# Reading a minibinder's interface with a DUF5655 protein

The target is a DUF5655 domain-containing protein from the Bacteroidota/Chlorobiota group: MKDKLTESFLLSIEEIEPILLKEHFKKYSFVKKGYAYFIQYRRKDCEVEFIFGPPEFQIEFIVFTTKGKFSFKDLLKEPDIANWVKKNKYNQADRRDIRNEIVWFVELLKISLPIIE

The starting design is a 77-residue minibinder: MSDYEKLLRKMVIGDGTEVEDFPAEEEDEEEQRRLEEARDRRIDEWIEEKVKSMAELFEELGGNIKALQEYIDDILN

Here is the predicted structure of the unmutated complex.
């Protein structure tokens, strides 16, 4: 019924939800629109969104704070975050390693929040 | 002119929408409405962007819908 890639994404999301909850993010919204998924987690004045869908089926990661919207590209504008990314390279040779990608984005979130909140 | 545009859009938004909301108990109903409207607008913008990406891929594959479907299936397995 579901393809292997989408199933891996959804299972990986379920796996990191306890980690997000430990950081005080509660699941706020789950939207499936066709083949695309939009999943939101919130804590006070902060929101994290994961997006997955066609045609690339790549994870998009976005953080919203009182300071604004921070896509991955926006986060890289912060020198300390860019330095962390350089030292902790996000290297996906195989698209099917979604779990490691999502876990990596959760670590990125943790180091980013003190800077962008 | 763009008979394939409807099909390409369907390849992004498919055959339905499923929504689950988990608002906090103490959250203001007006704030919840604003957050939901902002979410829905971002989703619509994302879809328009990805329909454009799908169309570009379609053209790269020679305007061949079967080739496009096979490309997507290969990514998904």
């Amino acid at each position: 019924m579901k393809d292997k890639l989408t199933e891996s994404f959804l299972l990986s999301i379920e796996e990191i939800e306890p980690i997000l909850l430990k950081e005080h993010f509660k699941k706020y919204s789950f939207v499936k629109k066709g083949y695309a998924y939009f999943i939101q987690y919130r804590r006070k004045d902060c929101e994290v969104e994961f997006i997955f869908g066609p045609p690339e089926f790549q994870i998009e990661f976005i953080v919203f704070t009182t300071k604004g919207k921070f896509s991955f590209k926006d986060l890289l504008k912060e020198p300390d975050i860019a330095n962390w990314v350089k030292k902790n390279k996000y290297n996906q040779a195989d698209r099917r390693d979604i779990r490691n990608e999502i876990v990596w984005f959760v670590e990125l979130l943790k180091i980013s929040l003190p800077i962008i909140e | 002119m763009s008979d394939y545009e409807k099909l390409l859009r369907k390849m992004v938004i498919g055959d339905g929408t499923e929504v689950e909301d988990f608002p906090a108990e103490e959250e203001d109903e007006e704030e919840q409405r604003r957050l939901e409207e902002a979410r829905d607008r971002r989703i619509d913008e994302w879809i328009e962007e990805k329909v454009k990406s799908m169309a570009e891929l379609f053209e790269e594959l020679g305007g061949n819908i079967k080739a496009l479907q096979e490309y997507i299936d290969d990514i998904l397995n």

The site spans a target sheet and its neighboring loops. A binder strand pairs with the backbone along target F30 and K32, while the binder's second helix lies across target V31, F38 and I51 toward P55. Its first helix meets the loop at target G34 and Y35, and its third reaches target F57 and the N-terminus.

All structures and binding effects here are computed rather than measured, so they may be mistaken. Each round is compared with the parent sequence, the best design up to that point.

## Round 1: M to P at position 54

Binder M54, in the second helix, rests against target P55. With proline there, the design ranks worse. The new residue has no lasting target contact, and the binder's first helix loses backbone hydrogen bonds to target G34 and Y35. Proline lacks the amide hydrogen a helix needs, so it may distort the fold as well as remove packing.

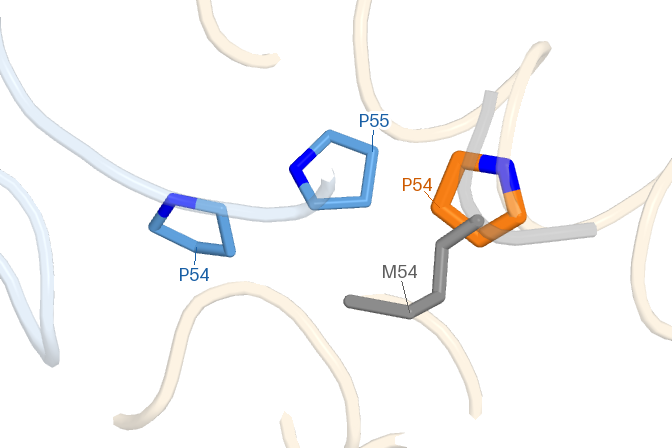
M to P at position 54 near target P54 and P55, with the old side chain gray, the new one orange and target residues blue. The close-ups each come from a single predicted structure, whose polar contacts are dashed; the text counts only contacts that most of the models share.

## Round 2: V to E at position 19, E to W at 20, R to S at 42, M to F at 54

On the binder strand, V19 touches target V31 and E20 pairs with the backbone of target F30. In the second helix, R42 forms salt bridges with target E47 and E49 and leans on F64, while M54 meets target P55.

The modelled interaction gets much weaker. Tryptophan and phenylalanine add packing, but serine offers only a hydrogen bond to target E49, and glutamate puts charge against nonpolar target V31. The lost salt bridges are a plausible cause, though no swap is tested alone.

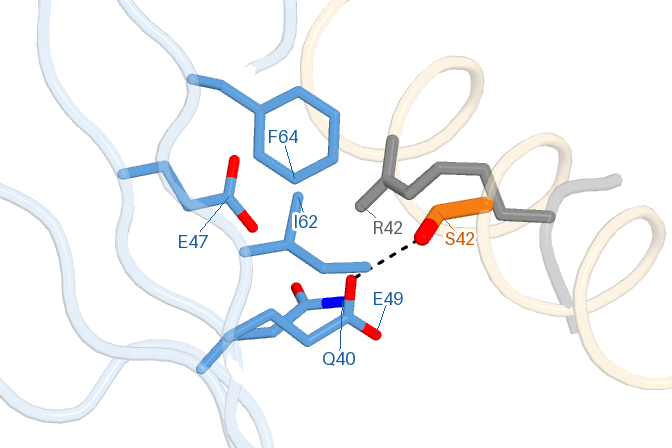
R to S at position 42, with target E47, E49 and F64.

## Round 3: M to F at position 11, I to T at 43, D to E at 74, L to D at 76

Binder M11 grazes target Y35 and P54, and D74 grazes target R96. Binder I43 sits on target V31 and F38. L76, ending the third helix, lies against target D3, L5 and F57 and makes a backbone hydrogen bond to target K4.

This combination underperforms badly in silico. Phenylalanine remains peripheral, threonine trades target V31 for K33, and both new acidic residues lack stable contacts. Aspartate probably suits position 76 poorly, between hydrophobic side chains and another acid.

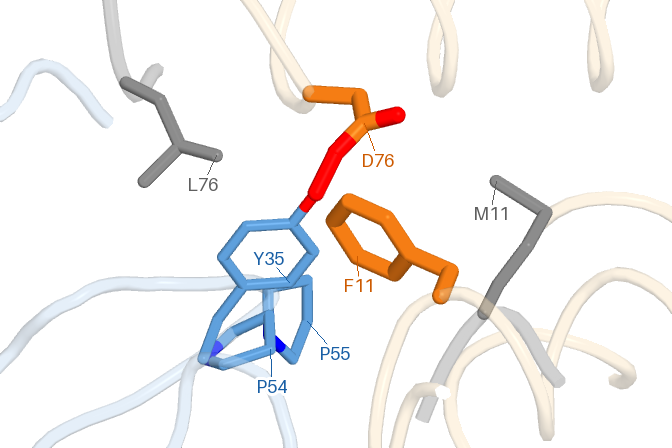
L to D at position 76 and M to F at 11, with the old binder overlaid on the new pose and target Y35, P54 and P55 drawn.

## Round 4: E to F at position 27

Binder E27, in a loop, touches and hydrogen-bonds to target Y28. The swap leaves the ranking essentially unchanged. Phenylalanine gives up the hydrogen bond but lies against target Y28 and R42, perhaps an even exchange. The parent keeps glutamate.

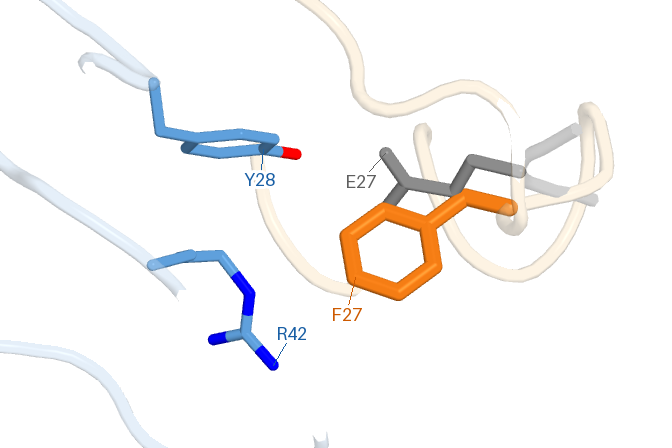
E to F at position 27, beside target Y28 and R42.

## Round 5: E to D at position 18

Binder E18, on the strand, meets target K32 through both packing and a backbone hydrogen bond. Aspartate ranks about the same and is not adopted. The shorter side chain loses the packing while the backbone bond survives, suggesting that this packing contributes little.

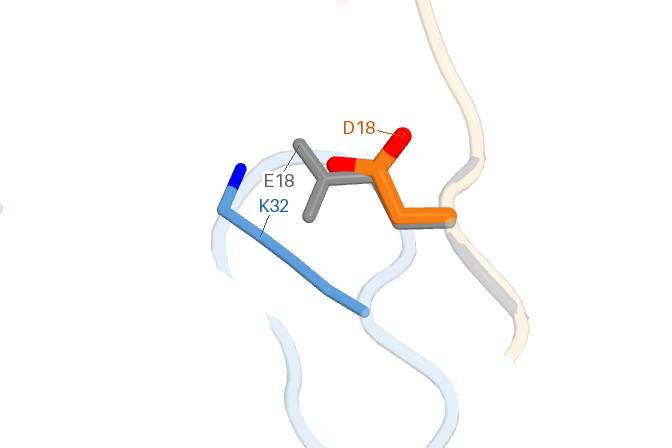
E to D at position 18, beside target K32.

## Round 6: L to M at position 35, K to E at 50, I to Y at 75, L to H at 76

Binder L35 contacts target Y28 and R42. Binder K50 touches target P55 and forms salt bridges with target E56 and E60. In the third helix, I75 rests on target F57, and L76 on target D3, L5 and F57.

Together the swaps are computed to be strongly unfavorable. Methionine keeps leucine's contacts, tyrosine hydrogen-bonds to the backbone of target E56, and histidine bonds to target D3 but leaves L5. Glutamate at 50 replaces attraction with like charge near target E60, a likely contributor.

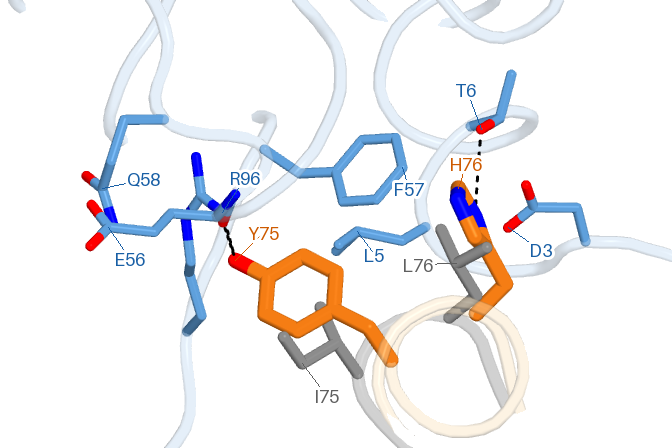
L to H at position 76 and I to Y at 75, with target D3, L5, E56 and F57.

## Round 7: G to D at position 16

Binder G16, in the loop before the strand, makes a backbone hydrogen bond to target G34. The aspartate variant outperforms its parent in silico and becomes the new parent sequence. It retains that bond and adds a salt bridge to target K32, so the gain probably comes from adding complementary charge without sacrificing backbone pairing.

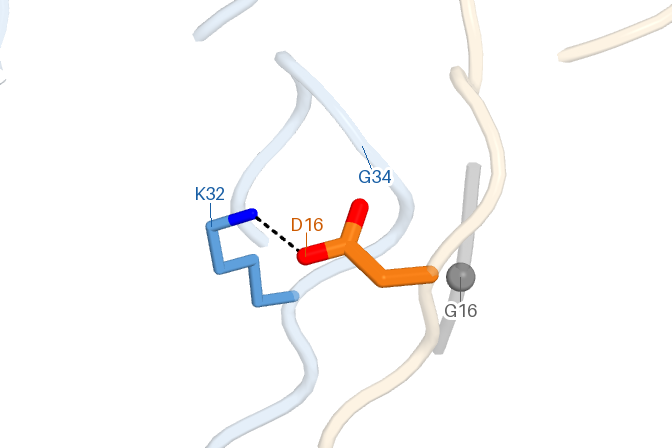
G to D at position 16, with target K32 and G34.

## Round 8: I to D at position 13

Binder I13, in the first helix, lies against target K33 and hydrogen-bonds to the backbone of target G34. The modelled interaction gets weaker. Aspartate forms a salt bridge with target K33 and keeps its own backbone bond, but binder V12 and D16 lose theirs to target Y35 and G34. The new charge pair apparently fails to pay for disturbing its neighbors.

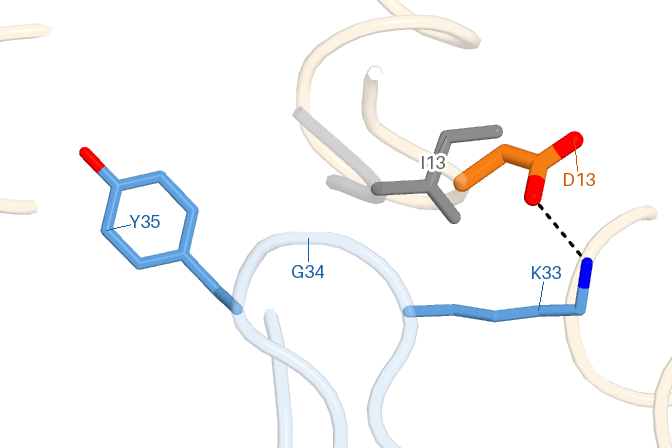
I to D at position 13, with target K33, G34 and Y35.

## Round 9: T to I at position 17, F to H at 22, L to K at 76, N to Q at 77

Binder T17 touches target K33, and F22 rests on target K27 and Y28 while bonding to the latter's backbone. Binder L76 contacts target D3, L5 and F57, with a backbone bond now to L5. The terminal N77 brushes target D3, K4 and R96.

The design ranks far worse. Isoleucine and histidine preserve their positions' contacts, and glutamine stays marginal. Lysine loses target L5, while binder E27 lets go of target Y28. Leucine again looks useful at 76, although the other swaps cloud that inference.

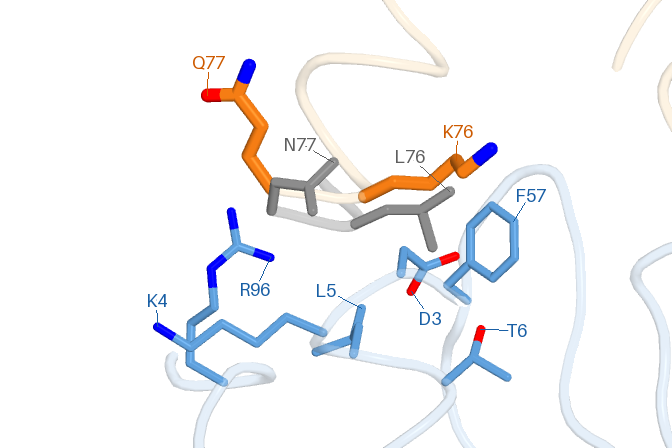
L to K at position 76 and N to Q at 77, with target D3, K4, L5, F57 and R96.

## Round 10: L to R at position 35, S to E at 53, E to K at 60, K to E at 66

In the binder's second helix, L35 touches target Y28 and R42, and S53 touches target P55. Binder E60 and K66 have no persistent target contacts.

The set is computed to be favorable, and all four swaps enter the parent sequence. Positions 35 and 53 keep their partners, despite like charge between the new arginine and target R42, while 60 and 66 stay off the interface. Target E56 loses its salt bridge to binder K50 but gains a hydrogen bond from binder Y71 and packing from Y71 and I75. Closer seating of the third helix may explain the gain, but no single swap can be credited.

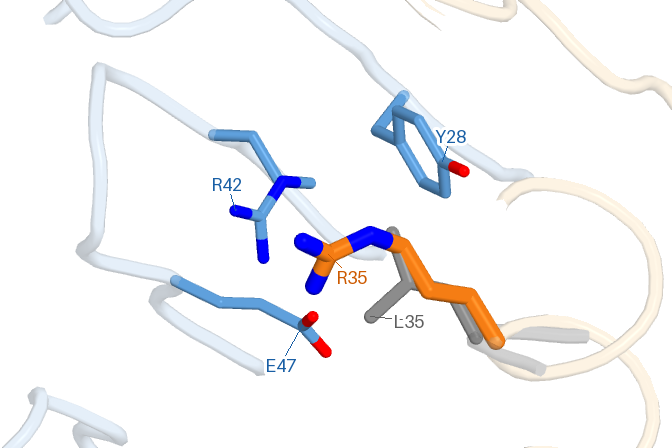
L to R at position 35, with target Y28, R42 and E47.

## Round 11: M to Y at position 11, D to V at 21, E to P at 53, I to K at 75

Binder M11 skims target Y35 and P54, and D21 skims target Y28 and S29. Binder E53 rests on target P55, and I75 on target E56 and F57.

The predicted interaction weakens sharply. Tyrosine and valine remain peripheral, but proline draws away from target P55. Target E56 loses both the packing from position 75 and the hydrogen bond from binder Y71. Another helical proline may be unsettling this region.

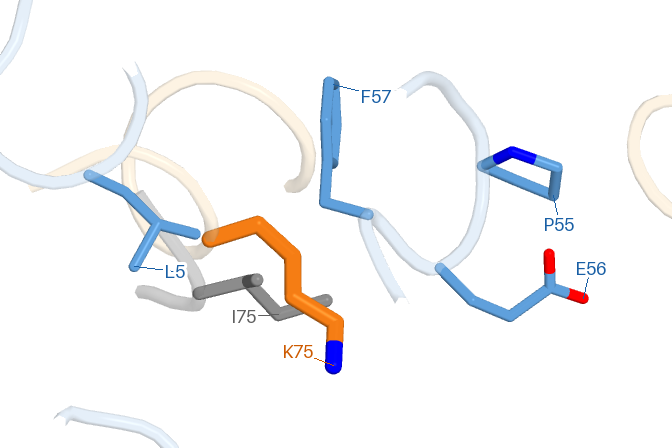
I to K at position 75, with target P55, E56 and F57.

## Round 12: F to Y at position 22

Binder F22, just past the strand, covers target K27 and Y28 and bonds to the Y28 backbone. Tyrosine is computed to be roughly neutral, so the parent stands. The contacts are the same, suggesting that the added hydroxyl is tolerated but finds little to do.

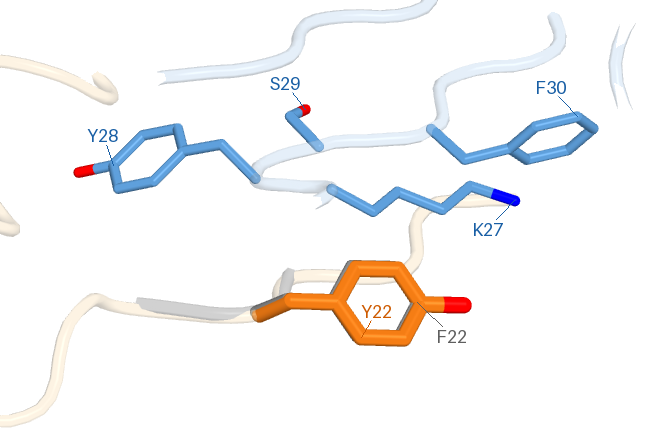
F to Y at position 22, with target K27 and Y28.

## Round 13: G to T at position 14, E to K at 18, D to S at 21, K to R at 50

Binder G14 lightly contacts target G34 and Y35, as D21 does target Y28 and S29. Binder E18 packs and backbone-pairs with target K32, while K50 touches target P55 and forms a salt bridge with target E60.

This variant underperforms in silico. Arginine reproduces the old lysine's contacts and serine stays marginal. Threonine presses on target G34, whose backbone bond to binder I13 disappears, and the new lysine keeps only its backbone bond to target K32. Crowding in the loop or positive charge near that target lysine could be responsible.

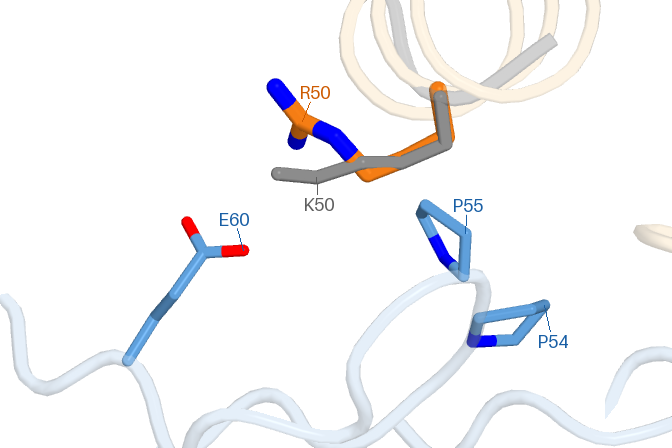
K to R at position 50, with target P54, P55 and E60.

## Round 14: I to L at position 13, F to E at 22, P to A at 23, Q to M at 32

In this parent, binder I13 holds target G34 through its backbone. Binder F22 lies over target K27 and Y28, while P23 and Q32 only brush target Y28.

The result ranks much worse. Leucine adds packing on target K33, glutamate keeps phenylalanine's partners, alanine loses touch and methionine stays marginal. Binder E27 also detaches from target Y28. Losing the ring and proline may loosen the binder loop, but the contacts do not clearly explain so large a drop.

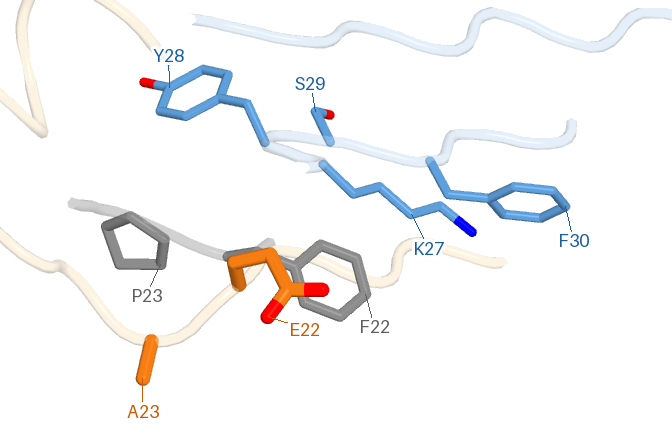
F to E at position 22 and P to A at 23, with target K27 and Y28.

## Round 15: R to S at position 35

Binder R35 lies against target Y28 and the like-charged target R42. Serine makes no appreciable difference to the ranking, and arginine stays. The small side chain hydrogen-bonds to both target residues, while binder E27 gains a salt bridge to target R42. These may offset reduced packing, and arginine itself seems unnecessary for the earlier gain.

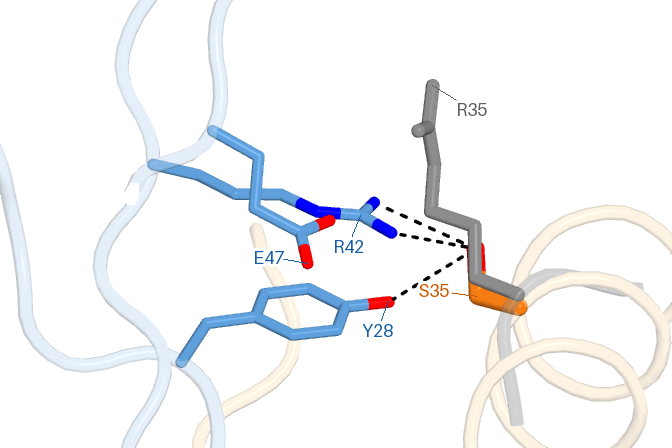
R to S at position 35, with target Y28, R42 and E47.

## Round 16: E to S at position 18, E to Q at 20, E to R at 53, I to F at 75

Binder E18 and E20 pair with the backbone at target K32 and F30, with E18 also packing on K32. Binder E53 touches target P55, and I75 touches target E56 and F57.

These swaps are computed to be unfavorable. The strand pairing and the target P55 contact survive, with packing lost at target K32 and gained at F30. Phenylalanine contacts target F57 and R95, while binder Y71 separates from target E56. The larger ring may displace the third helix, though its effect is not isolated.

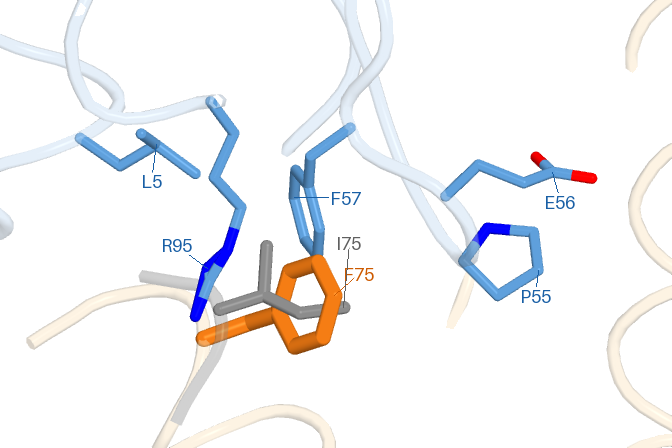
I to F at position 75, with target E56, F57 and R95.

## Round 17: T to Q at position 17, R to Y at 39, W to Y at 46, I to D at 47

Binder T17 touches target K33, which I47 only grazes. Binder R39 hydrogen-bonds to target S29 and lies on V31 and Q40. Binder W46 covers target A36, F38, I51 and G53 and hydrogen-bonds to target E60.

The modelled interaction becomes far weaker. Glutamine adds contact with target V31, but tyrosine at 39 loses the hydrogen bond and aspartate finds no stable partner. Tyrosine at 46 retains only target F38 and I51, so poorer coverage of this hydrophobic patch is a likely part of the cost.

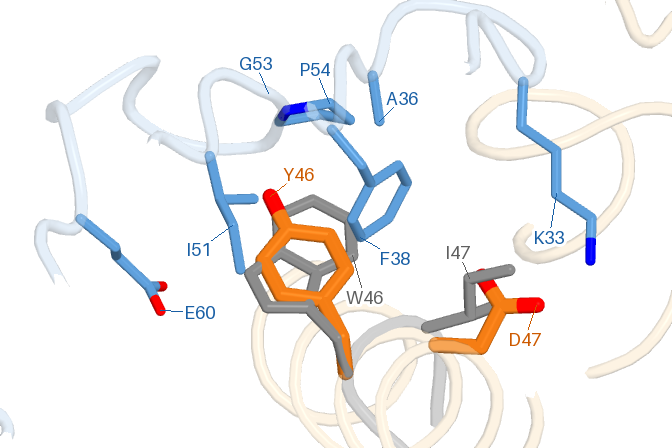
W to Y at position 46 and I to D at 47, with target K33, A36, F38, I51, G53 and E60.

## What this target wants from a binder

The best design is the one from round 10: MSDYEKLLRKMVIGDDTEVEDFPAEEEDEEEQRRREEARDRRIDEWIEEKVKEMAELFEKLGGNIEALQEYIDDILN

It carries G to D at position 16, L to R at 35, S to E at 53, E to K at 60 and K to E at 66. It ranks far better than the start, with a confidently predicted interface.

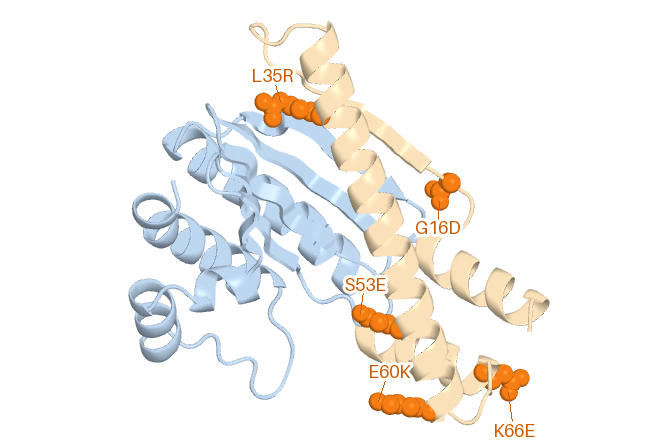
The final complex, with the target pale blue, the binder pale orange and side chains that differ from the start as orange spheres.

The predictions favor continuous backbone pairing from binder positions 12, 13, 16, 18, 20 and 22 to the target's Y28 to Y35 stretch. Aspartate at 16, facing target K32, is the one gain traced to a single swap. Either phenylalanine or tyrosine serves at 22, and positions 27 and 35 accept quite different side chains.

Along the second helix, the favored pattern is hydrophobic isoleucine and tryptophan at 43 and 46 over target F38, arginine at 39 toward target S29, and positive charge at 42 and 50 facing target E47, E49 and E60. The third helix offers Y71 to target E56 and aliphatic residues at 72, 75 and 76 around target F57. These preferences are less certain, since they rest on modelled contacts and grouped swaps.

The predictions argue against proline at binder position 54 and probably 53, charged or polar replacements for L76, an acid at 50, and new salt bridges that come at the expense of backbone pairing.